Interviewer: The target is tail tubular protein A: MFITKLDVVNACLKTMGETKLNTLEEDHPYKDDALDLVDRVLRDTSSLALWFNVEWLKLQPQATSKYIMVPTDVLKVDPVPHCGVRRVAQRGRRLYDVARNKYEFDGPVTVKVARLLDFEDCPYEVQMFVRDDSVLRFQSDFDGDNTKYQKILQQRELSWINLKSEHIRQIKANPLYARASVDVLRQRVFNYSGHPWHSHTTFPG

The starting minibinder is: SDEERDEYIRETAAFALEPFLFKNKDVYKKSPKEIIKMVKKFAKEYAKDHGMSKKDAKKFEKFMVEQLETIFKELQ

Co-folded model of the target and the binder:
């Protein structure tokens, strides 16, 4: 664990000239606002579906309802078609069969997902960006000084570039996987970009 | 049509290669012959798990191997 939520809260408080906290149990007028921003930025960053929080899940329909429930720590489900299911969407906590216009599934579905990890479990590069973006949003919301904003923005842009570079490095570490992922993206653009009606021609009938 | 069904199976095979390669993180270090053997096994299990007919499962395995072989050629 490299950066804590306390470290980020204290970085936010510093933009206001406030004394840092020793623990998150201490009371402070801006503590909860800073914590809410950290959680929101982490959720937004995790929704980008980067190397650290992407998984493929085999999800089973419930025996009686036939609904596929999406785990609560899943932020995003890739709608890319899979064998036996043409296109899916998440609607609330349930998976929805878009092609058949129903929630009931006859069998398991394998879906690519982005999970929400605890901040402390994220890679250092993710923690740095979440910290810097949280500080930027906090300073903009509660202080607003333009000179500080520009300095904080520069730091956030550096951590963003570092995060993107690490993602690319992690994806390219397995060249077979990297190439297969590009091929999937190309097939999605080809199959859906030209014929919206024909996205339904892959339906079972 | 049979062509539309084949295209769907090819698309599904290309998509399924992604989780195979993600799950088997060190597979790129193996010989192409060994990787093809592993993909065939994965394809059979995947087809069974997703309720493919025997005919579709054979096509799925074939197309998945073809996609893998295309990647091998591209990376040479």
């Amino acid at each position: 664990m490299f950066i804590t939520k306390l470290d980020v809260v204290n970085a936010c408080l510093k933009t206001m000239g406030e004394t840092k906290l020793n623990t998150l149990e201490e009371d402070h007028p801006y503590k909860d606002d800073a914590l809410d921003l950290v959680d929101r930025v982490l959720r937004d960053t995790s929704s980008l579906a980067l190397w650290f929080n992407v998984e493929w899940l085999k999800l089973q329909p419930q025996a009686t309802s036939k609904y596929i429930m999406v785990p609560t720590d899943v932020l995003k489900v890739d709608p890319v078609p899979h064998c036996g299911v043409r296109r899916v969407a998440q609607r609330g906590r349930r998976l929805y069969d878009v092609a058949r216009n129903k929630y009931e599934f006859d069998g398991p579905v394998t879906v690519k997902v982005a999970r929400l990890l605890d901040f402390e479990d994220c890679p250092y590069e993710v923690q740095m960006f979440v910290r810097d973006d949280s500080v930027l949003r906090f300073q903009s919301d509660f202080d607003g000084d333009n000179t500080k904003y520009q300095k904080i923005l520069q730091q956030r842009e550096l951590s963003w570039i570092n995060l993107k570079s690490e993602h690319i490095r992690q994806i390219k570490a397995n060249p077979l996987y990297a190439r297969a992922s590009v091929d999937v993206l190309r097939q999605r653009v080809f199959n859906y970009s030209g014929h919206p009606w024909h996205s339904h021609t892959t339906f079972p009938g | 049509s049979d062509e539309e069904r084949d295209e769907y199976i090819r698309e599904t095979a290309a998509f399924a290669l992604e989780p195979f390669l993600f799950k088997n993180k060190d597979v790129y270090k193996k010989s192409p012959k060994e990787i093809i053997k592993m993909v065939k096994k994965f394809a059979k299990e995947y087809a069974k798990d997703h309720g493919m007919s025997k005919k579709d499962a054979k096509k799925f395995e074939k197309f998945m191997v073809e996609q893998l072989e295309t990647i091998f050629k591209e990376l040479q």

All structures and binding effects here are computed estimates, untested by experiment.

Can I order the binder mutation Leu17→Ser without worrying about losing binding?

Designer: Leu17, in helix 1, only grazes the target's Ala180. No, predicted binding drops, and the starting sequence remains the working design. The variant has no reliable bound arrangement. Leucine may support the binder's own helix better than small, polar serine does.

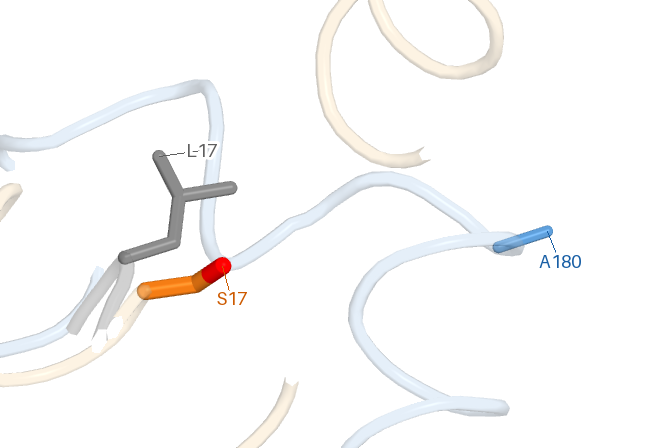
Leu17→Ser beside target Ala180, with the old side chain gray, the new one orange and target residues blue. Only one of the repeated predictions is pictured each time, with dashes for its possible hydrogen bonds; the discussion ignores those that don't recur across predictions.

Interviewer: Do Tyr8→His, Glu18→Phe and Met52→Ile make the binder stickier?

Designer: In helix 1, Tyr8 touches target Thr202, while Glu18 lies against target Trp56, Tyr177, Ser181 and Val184, forming a salt bridge to Lys112 and a hydrogen bond to Ser181. Met52, in a loop, meets target Cys83. No, the binder is predicted to be far less sticky, so none is kept. Its placement is uncertain. Phenylalanine cannot make glutamate's polar bonds, a plausible cost, though any of the three could contribute.

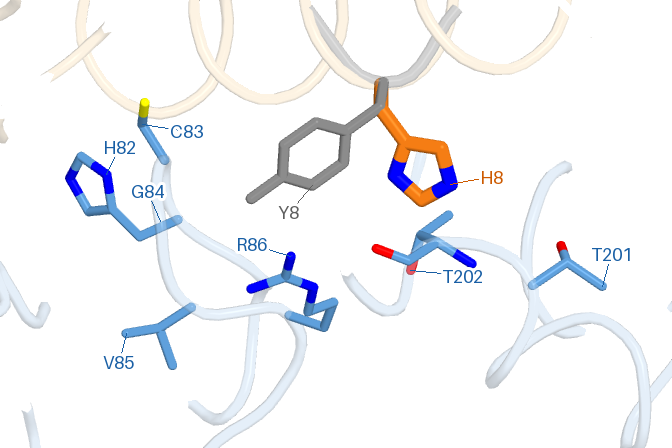
Tyr8→His overlaid on the earlier pose, near target Cys83, Arg86 and Thr202.

Interviewer: Is Gln67→Arg with Phe72→Pro harmful or helpful?

Designer: Both sit in helix 4, where Gln67 hydrogen-bonds to target Asp183 and Phe72 rests on target Leu176. Very harmful, the prediction says, and both are dropped. No dependable complex emerges. Proline probably disrupts the helix while removing a hydrophobic contact, but arginine's share cannot be separated.

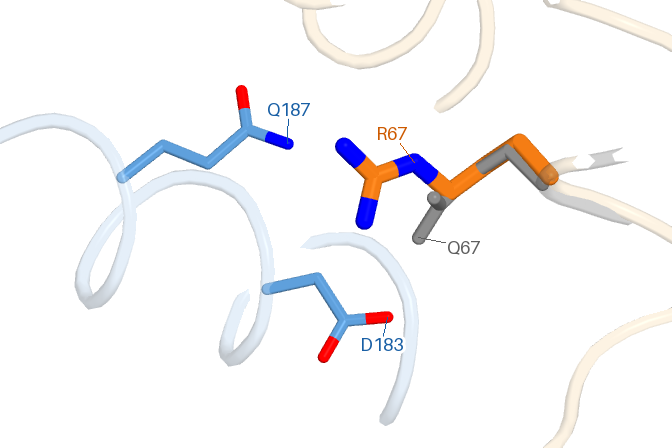
Gln67→Arg overlaid on the earlier pose, beside target Asp183 and Gln187.

Interviewer: Is Ile71→Phe expected to keep, gain or lose binding?

Designer: Ile71, in helix 4, sits against target Arg179 and Ala180. It is expected to lose binding, so isoleucine stays. The new contacts are unclear, but a rigid ring may fit poorly against that target helix.

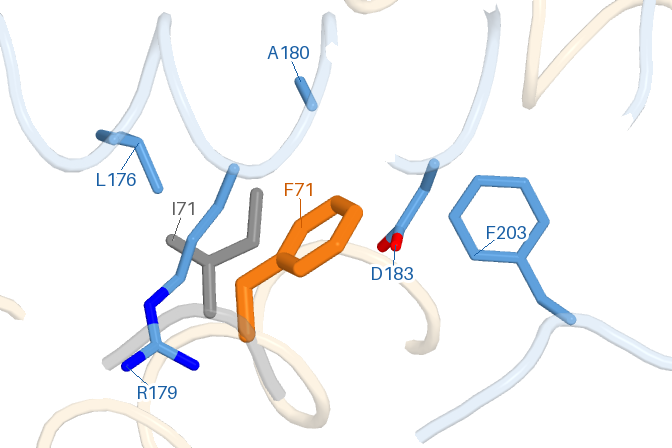
Ile71→Phe near target Leu176, Arg179 and Ala180.

Interviewer: Can I order Phe22→His without risking binding?

Designer: Phe22, in helix 1, leans on target Trp56 and Tyr177. Yes, binding is predicted to improve, and His22 joins the working design. It keeps both aromatic partners. Elsewhere, binder Glu11 gains a salt bridge to target Arg86, while binder Tyr46 loses contact with target His82. A smaller, more polar ring may suit this spot, though the local contacts don't explain the gain.

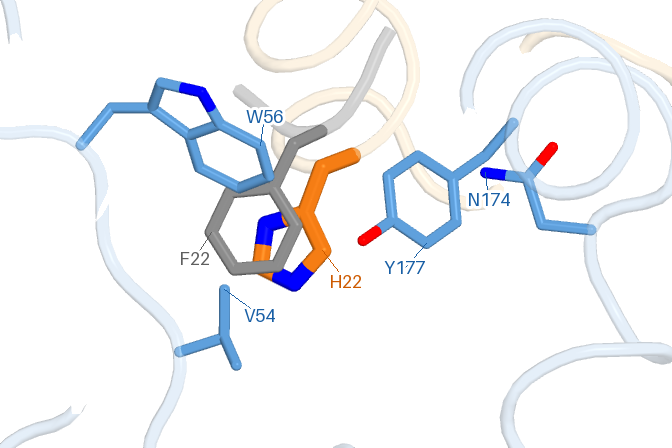
Phe22→His beside target Trp56 and Tyr177.

Interviewer: Does His22→Phe with Tyr28→Lys make it stickier?

Designer: His22 touches those two target rings, and Tyr28, in helix 2, covers target Asn174, Pro175 and Leu176. No, it is modeled as much less sticky, and both mutations are discarded. There is no trustworthy pose. The reversal presumably surrenders the earlier gain, and charged lysine may cover proline and leucine poorly.

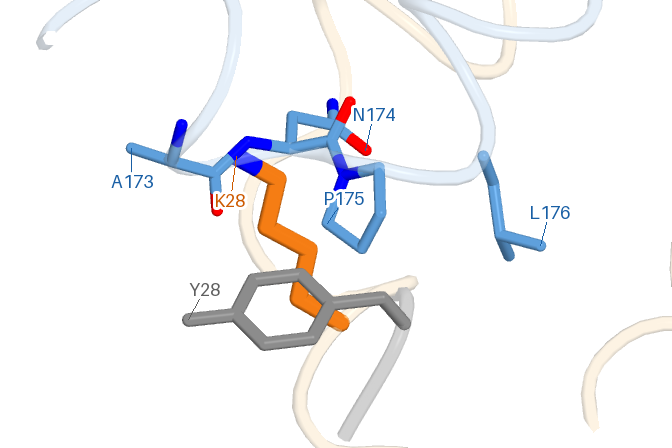
Tyr28→Lys overlaid on the earlier pose, by target Asn174, Pro175 and Leu176.

Interviewer: Does Thr12→Val help or harm?

Designer: Thr12, in helix 1, brushes target Pro81, His82 and Cys83. It harms predicted binding, so threonine stays. Valine finds no steady partner, and three binder contacts vanish: Glu11 with target Arg86, Phe15 with target Thr110, and Gln67 with target Asp183. That suggests the binder shifts in this background.

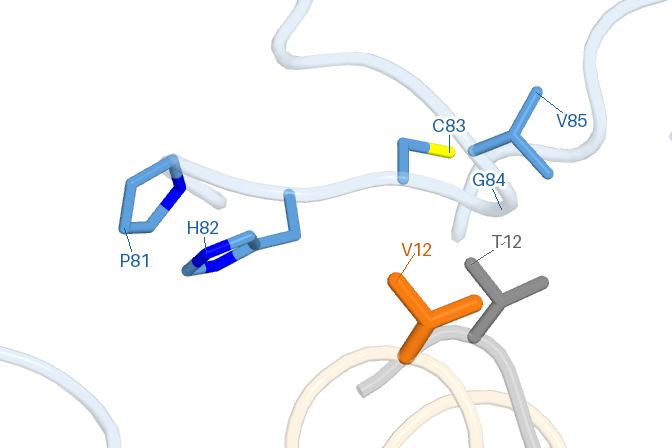
Thr12→Val near target Pro81, His82 and Cys83.

Interviewer: Should Tyr28→Asn keep, gain or lose binding?

Designer: Tyr28 still spans target Asn174, Pro175 and Leu176. A large loss is predicted, and the working design is unchanged. The variant cannot be placed with confidence. In this design, the ring's broad surface may be needed to seat helix 2.

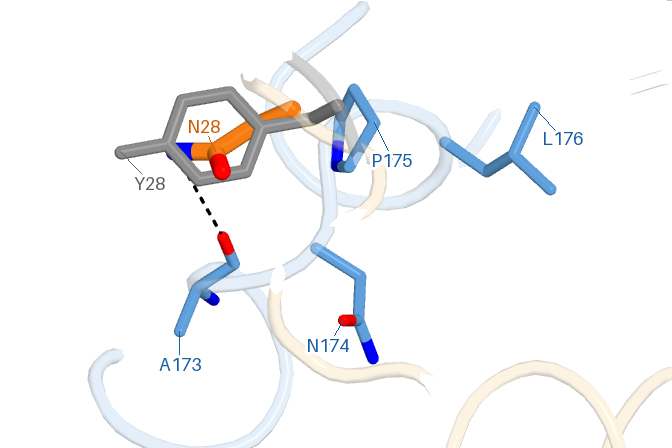
Tyr28→Asn beside target Asn174, Pro175 and Leu176.

Interviewer: Can I order Thr12→Val together with Pro19→Gly without losing binding?

Designer: Thr12 skims the target's Pro81 to Cys83 loop, and Pro19, also in helix 1, presses on target Trp56. Yes, computed binding improves, and both are carried forward. Val12 now nestles against target Pro81 and His82, while Gly19 hardly reaches Trp56. Binder Phe15 gains a backbone hydrogen bond to target Trp56 and contact with target Lys112, and binder His22 bonds to target Val54's backbone, although binder Glu11 and Gln67 lose polar contacts. Since valine alone fared worse, glycine makes the difference here, perhaps because removing proline lets the helix settle differently.

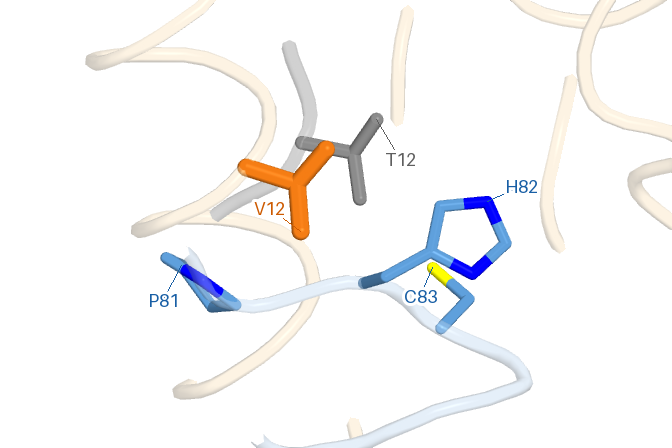
Thr12→Val with target Pro81, His82 and Cys83.

Interviewer: Do Glu7→Lys, Tyr8→Arg and Tyr28→Asn make it stickier?

Designer: Glu7, in helix 1, has no steady target partner, Tyr8 now touches target Arg86, and Tyr28 covers target Asn174 to Leu176. Yes, it is predicted to be stickier, and all three enter the working design. Asn28 keeps that packing and adds hydrogen bonds to target Asn174 and the Leu176 backbone. Binder Lys25 reaches target Asn174, and binder Glu74 reaches target Arg179. Lys7 makes no lasting contact, and Arg8 sits near target Arg86, a potentially repulsive pairing. Asparagine fared badly before, so its fit probably depends on the mutations at 12 and 19, or at 7 and 8.

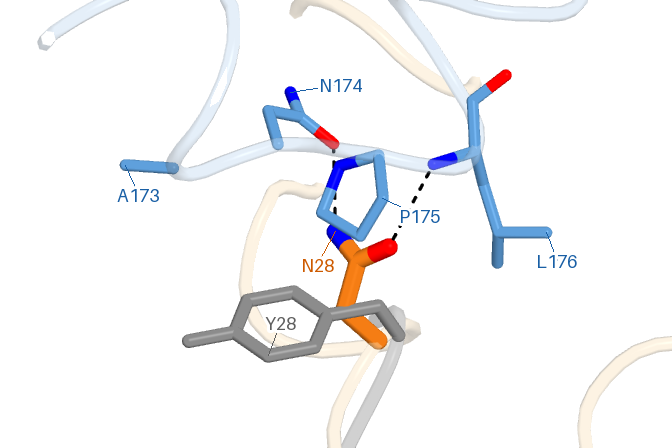
Tyr28→Asn among target Ala173, Asn174, Pro175 and Leu176.

Interviewer: Is Tyr46→Ile harmful or helpful?

Designer: Tyr46, in helix 3, now rests on target Thr110. Very harmful, by prediction, so tyrosine stays. Isoleucine scarcely reaches Thr110, and binder Phe15 and His50 lose their hold on it too. Binder Asp49 picks up target Pro108, but binder Glu74 stops packing against target Arg179. The long aromatic side chain may brace several contacts along this target strand.

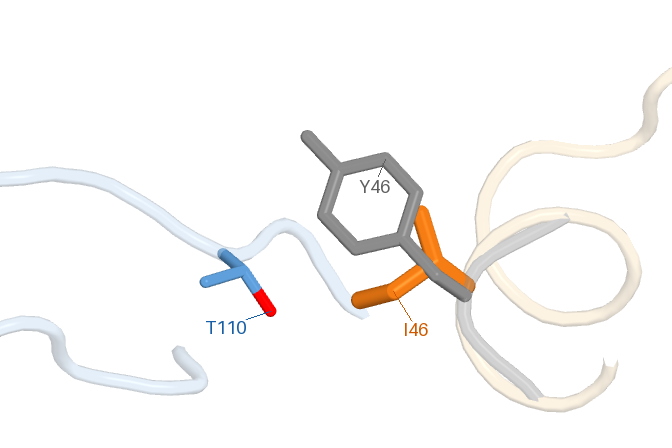
Tyr46→Ile by target Thr110, with the old binder overlaid on the new pose.

Interviewer: Would Glu18→Met keep, gain or lose binding?

Designer: Glu18 lies against target Trp56 and Tyr177, pairs with target Lys112 and hydrogen-bonds to target Ser181. It is expected to lose a great deal, so glutamate stays. No convincing pose results. Methionine offers similar length without the carboxylate, which suggests the charge and hydrogen bond matter.

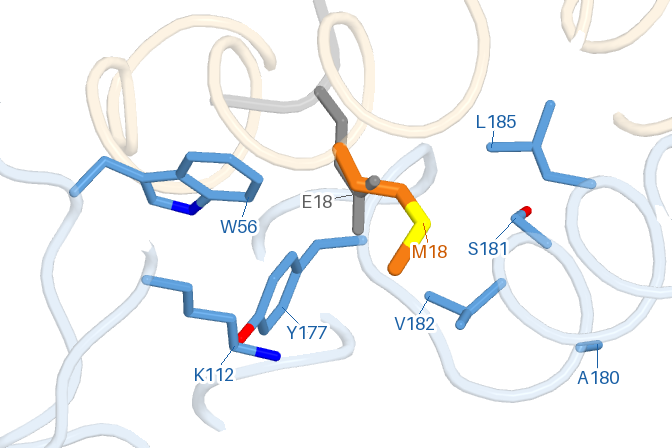
Glu18→Met among target Trp56, Lys112, Tyr177 and Ser181.

Interviewer: Can I order Glu11→Tyr, Asp56→Asn and Ile71→Leu without worrying about binding?

Designer: Glu11, in helix 1, touches target Pro81 and forms a salt bridge with target Arg87. In helix 4, Asp56 grazes target Cys83, and Ile71 meets target Arg179 and Ala180. No, predicted binding falls, and none is kept. Tyr11 retains Pro81 and hydrogen-bonds to target Arg188, Asn56 has no stable contact, and Leu71 keeps isoleucine's partners. The lost salt bridge may be the cost, but no mutation is tested alone.

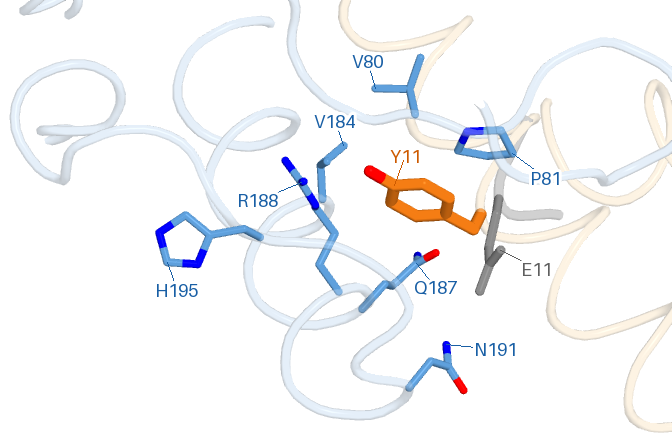
Glu11→Tyr near target Pro81 and Arg188.

Interviewer: Is the binder stickier with Val12→Ala, Gly19→Glu and Asn28→His?

Designer: Val12 contacts target Pro81, His82 and Cys83, Gly19 skims target Trp56, and Asn28 bonds to target Asn174 and Leu176. No, it is modeled as less sticky, so the working design stands. Ala12 retains only Cys83, and Glu19 leans on Trp56. His28 touches target Pro175 and Leu176 but makes neither hydrogen bond, and binder Lys25 and Glu74 lose their packing. Thinner contact at both target loops could explain the drop.

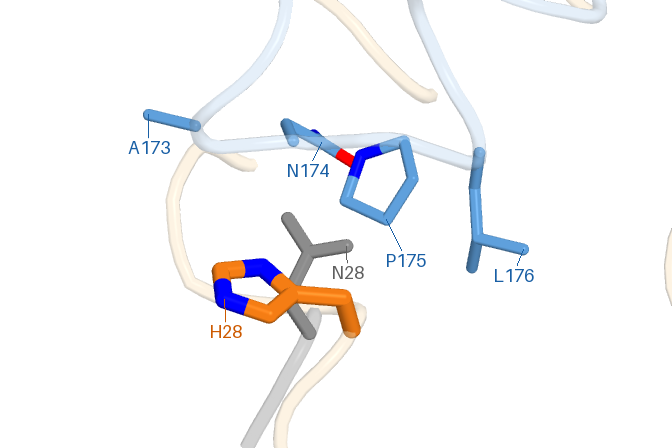
Asn28→His beside target Asn174, Pro175 and Leu176.

Interviewer: Are Leu21→Met, Asn28→Tyr and Asp56→Glu helpful or harmful?

Designer: Leu21, in helix 1, lies against target Leu176 and Tyr177, with a backbone hydrogen bond to target Asn174. Asn28 has its two hydrogen bonds, and Asp56 brushes target Cys83. Harmful, according to the prediction, and all are set aside. Met21 preserves leucine's contacts, and Glu56 grazes target Val85. Tyr28 packs without hydrogen bonding, and binder Lys25 leaves Asn174. Those losses may outweigh new contacts from binder Glu11 to target Asn191 and binder His50 to target Thr110's backbone.

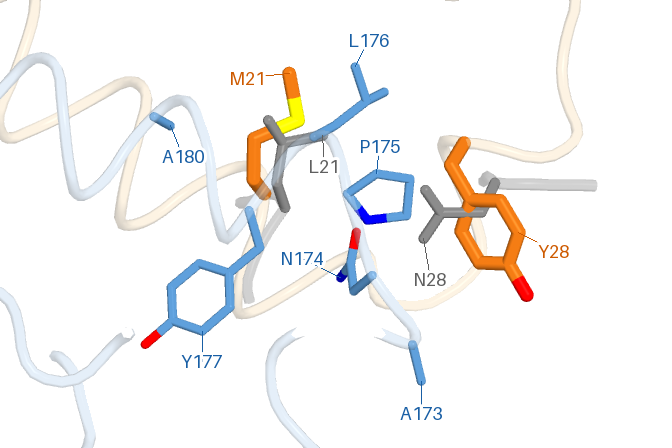
Asn28→Tyr and Leu21→Met near target Asn174, Leu176 and Tyr177.

Interviewer: Is His22→Gln likely to keep, gain or lose binding?

Designer: His22 sits against target Trp56 and Tyr177. It is expected to keep about the same binding, so histidine stays. Glutamine touches both rings and hydrogen-bonds to target Val54's backbone, suggesting that this position needs no ring of its own.

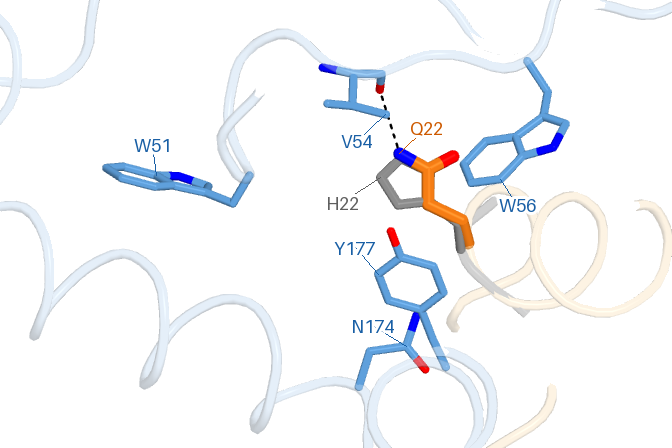
His22→Gln beside target Val54, Trp56 and Tyr177.

Interviewer: Which design comes out best overall?

Designer: The one carrying Glu7→Lys, Tyr8→Arg, Thr12→Val, Pro19→Gly, Phe22→His and Tyr28→Asn. It is predicted to bind far better than the start, with a confidently modeled interface. Its sequence is: SDEERDKRIREVAAFALEGFLHKNKDVNKKSPKEIIKMVKKFAKEYAKDHGMSKKDAKKFEKFMVEQLETIFKELQ

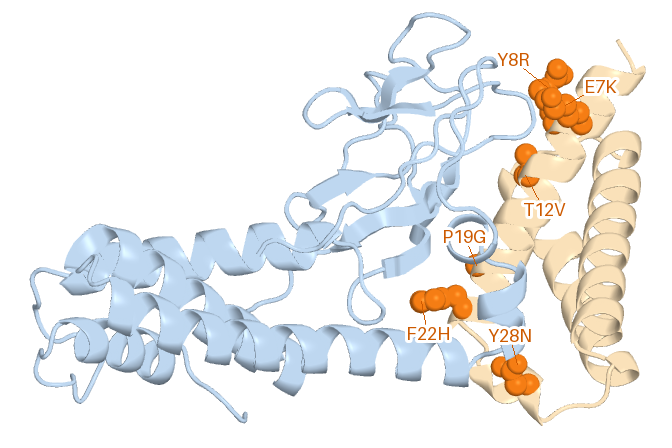
The final complex, with the target pale blue, the binder pale orange and side chains that differ from the start as orange spheres.

Interviewer: What does this target want from a binder?

Designer: The predictions favor glutamate at binder position 18, paired with target Lys112 and Ser181, and tyrosine at 46 against target Thr110, which binder Phe15 and His50 also contact. They favor histidine or glutamine at 22 beside target Trp56 and Tyr177, and valine at 12 when glycine occupies 19. At 28, hydrogen-bonding asparagine is preferred in the final background, whereas tyrosine does better in the earlier one. Hydrophobic binder residues Leu21, Ile71, Phe72 and Leu75 cover the target from Leu176 to Ala180.

The predictions argue against removing the charge at 18, putting serine at 17, isoleucine at 46 or phenylalanine at 71, and probably against proline in helix 4. They also favor judging each mutation in context, since positions 12 and 28 respond differently as the rest of the binder changes.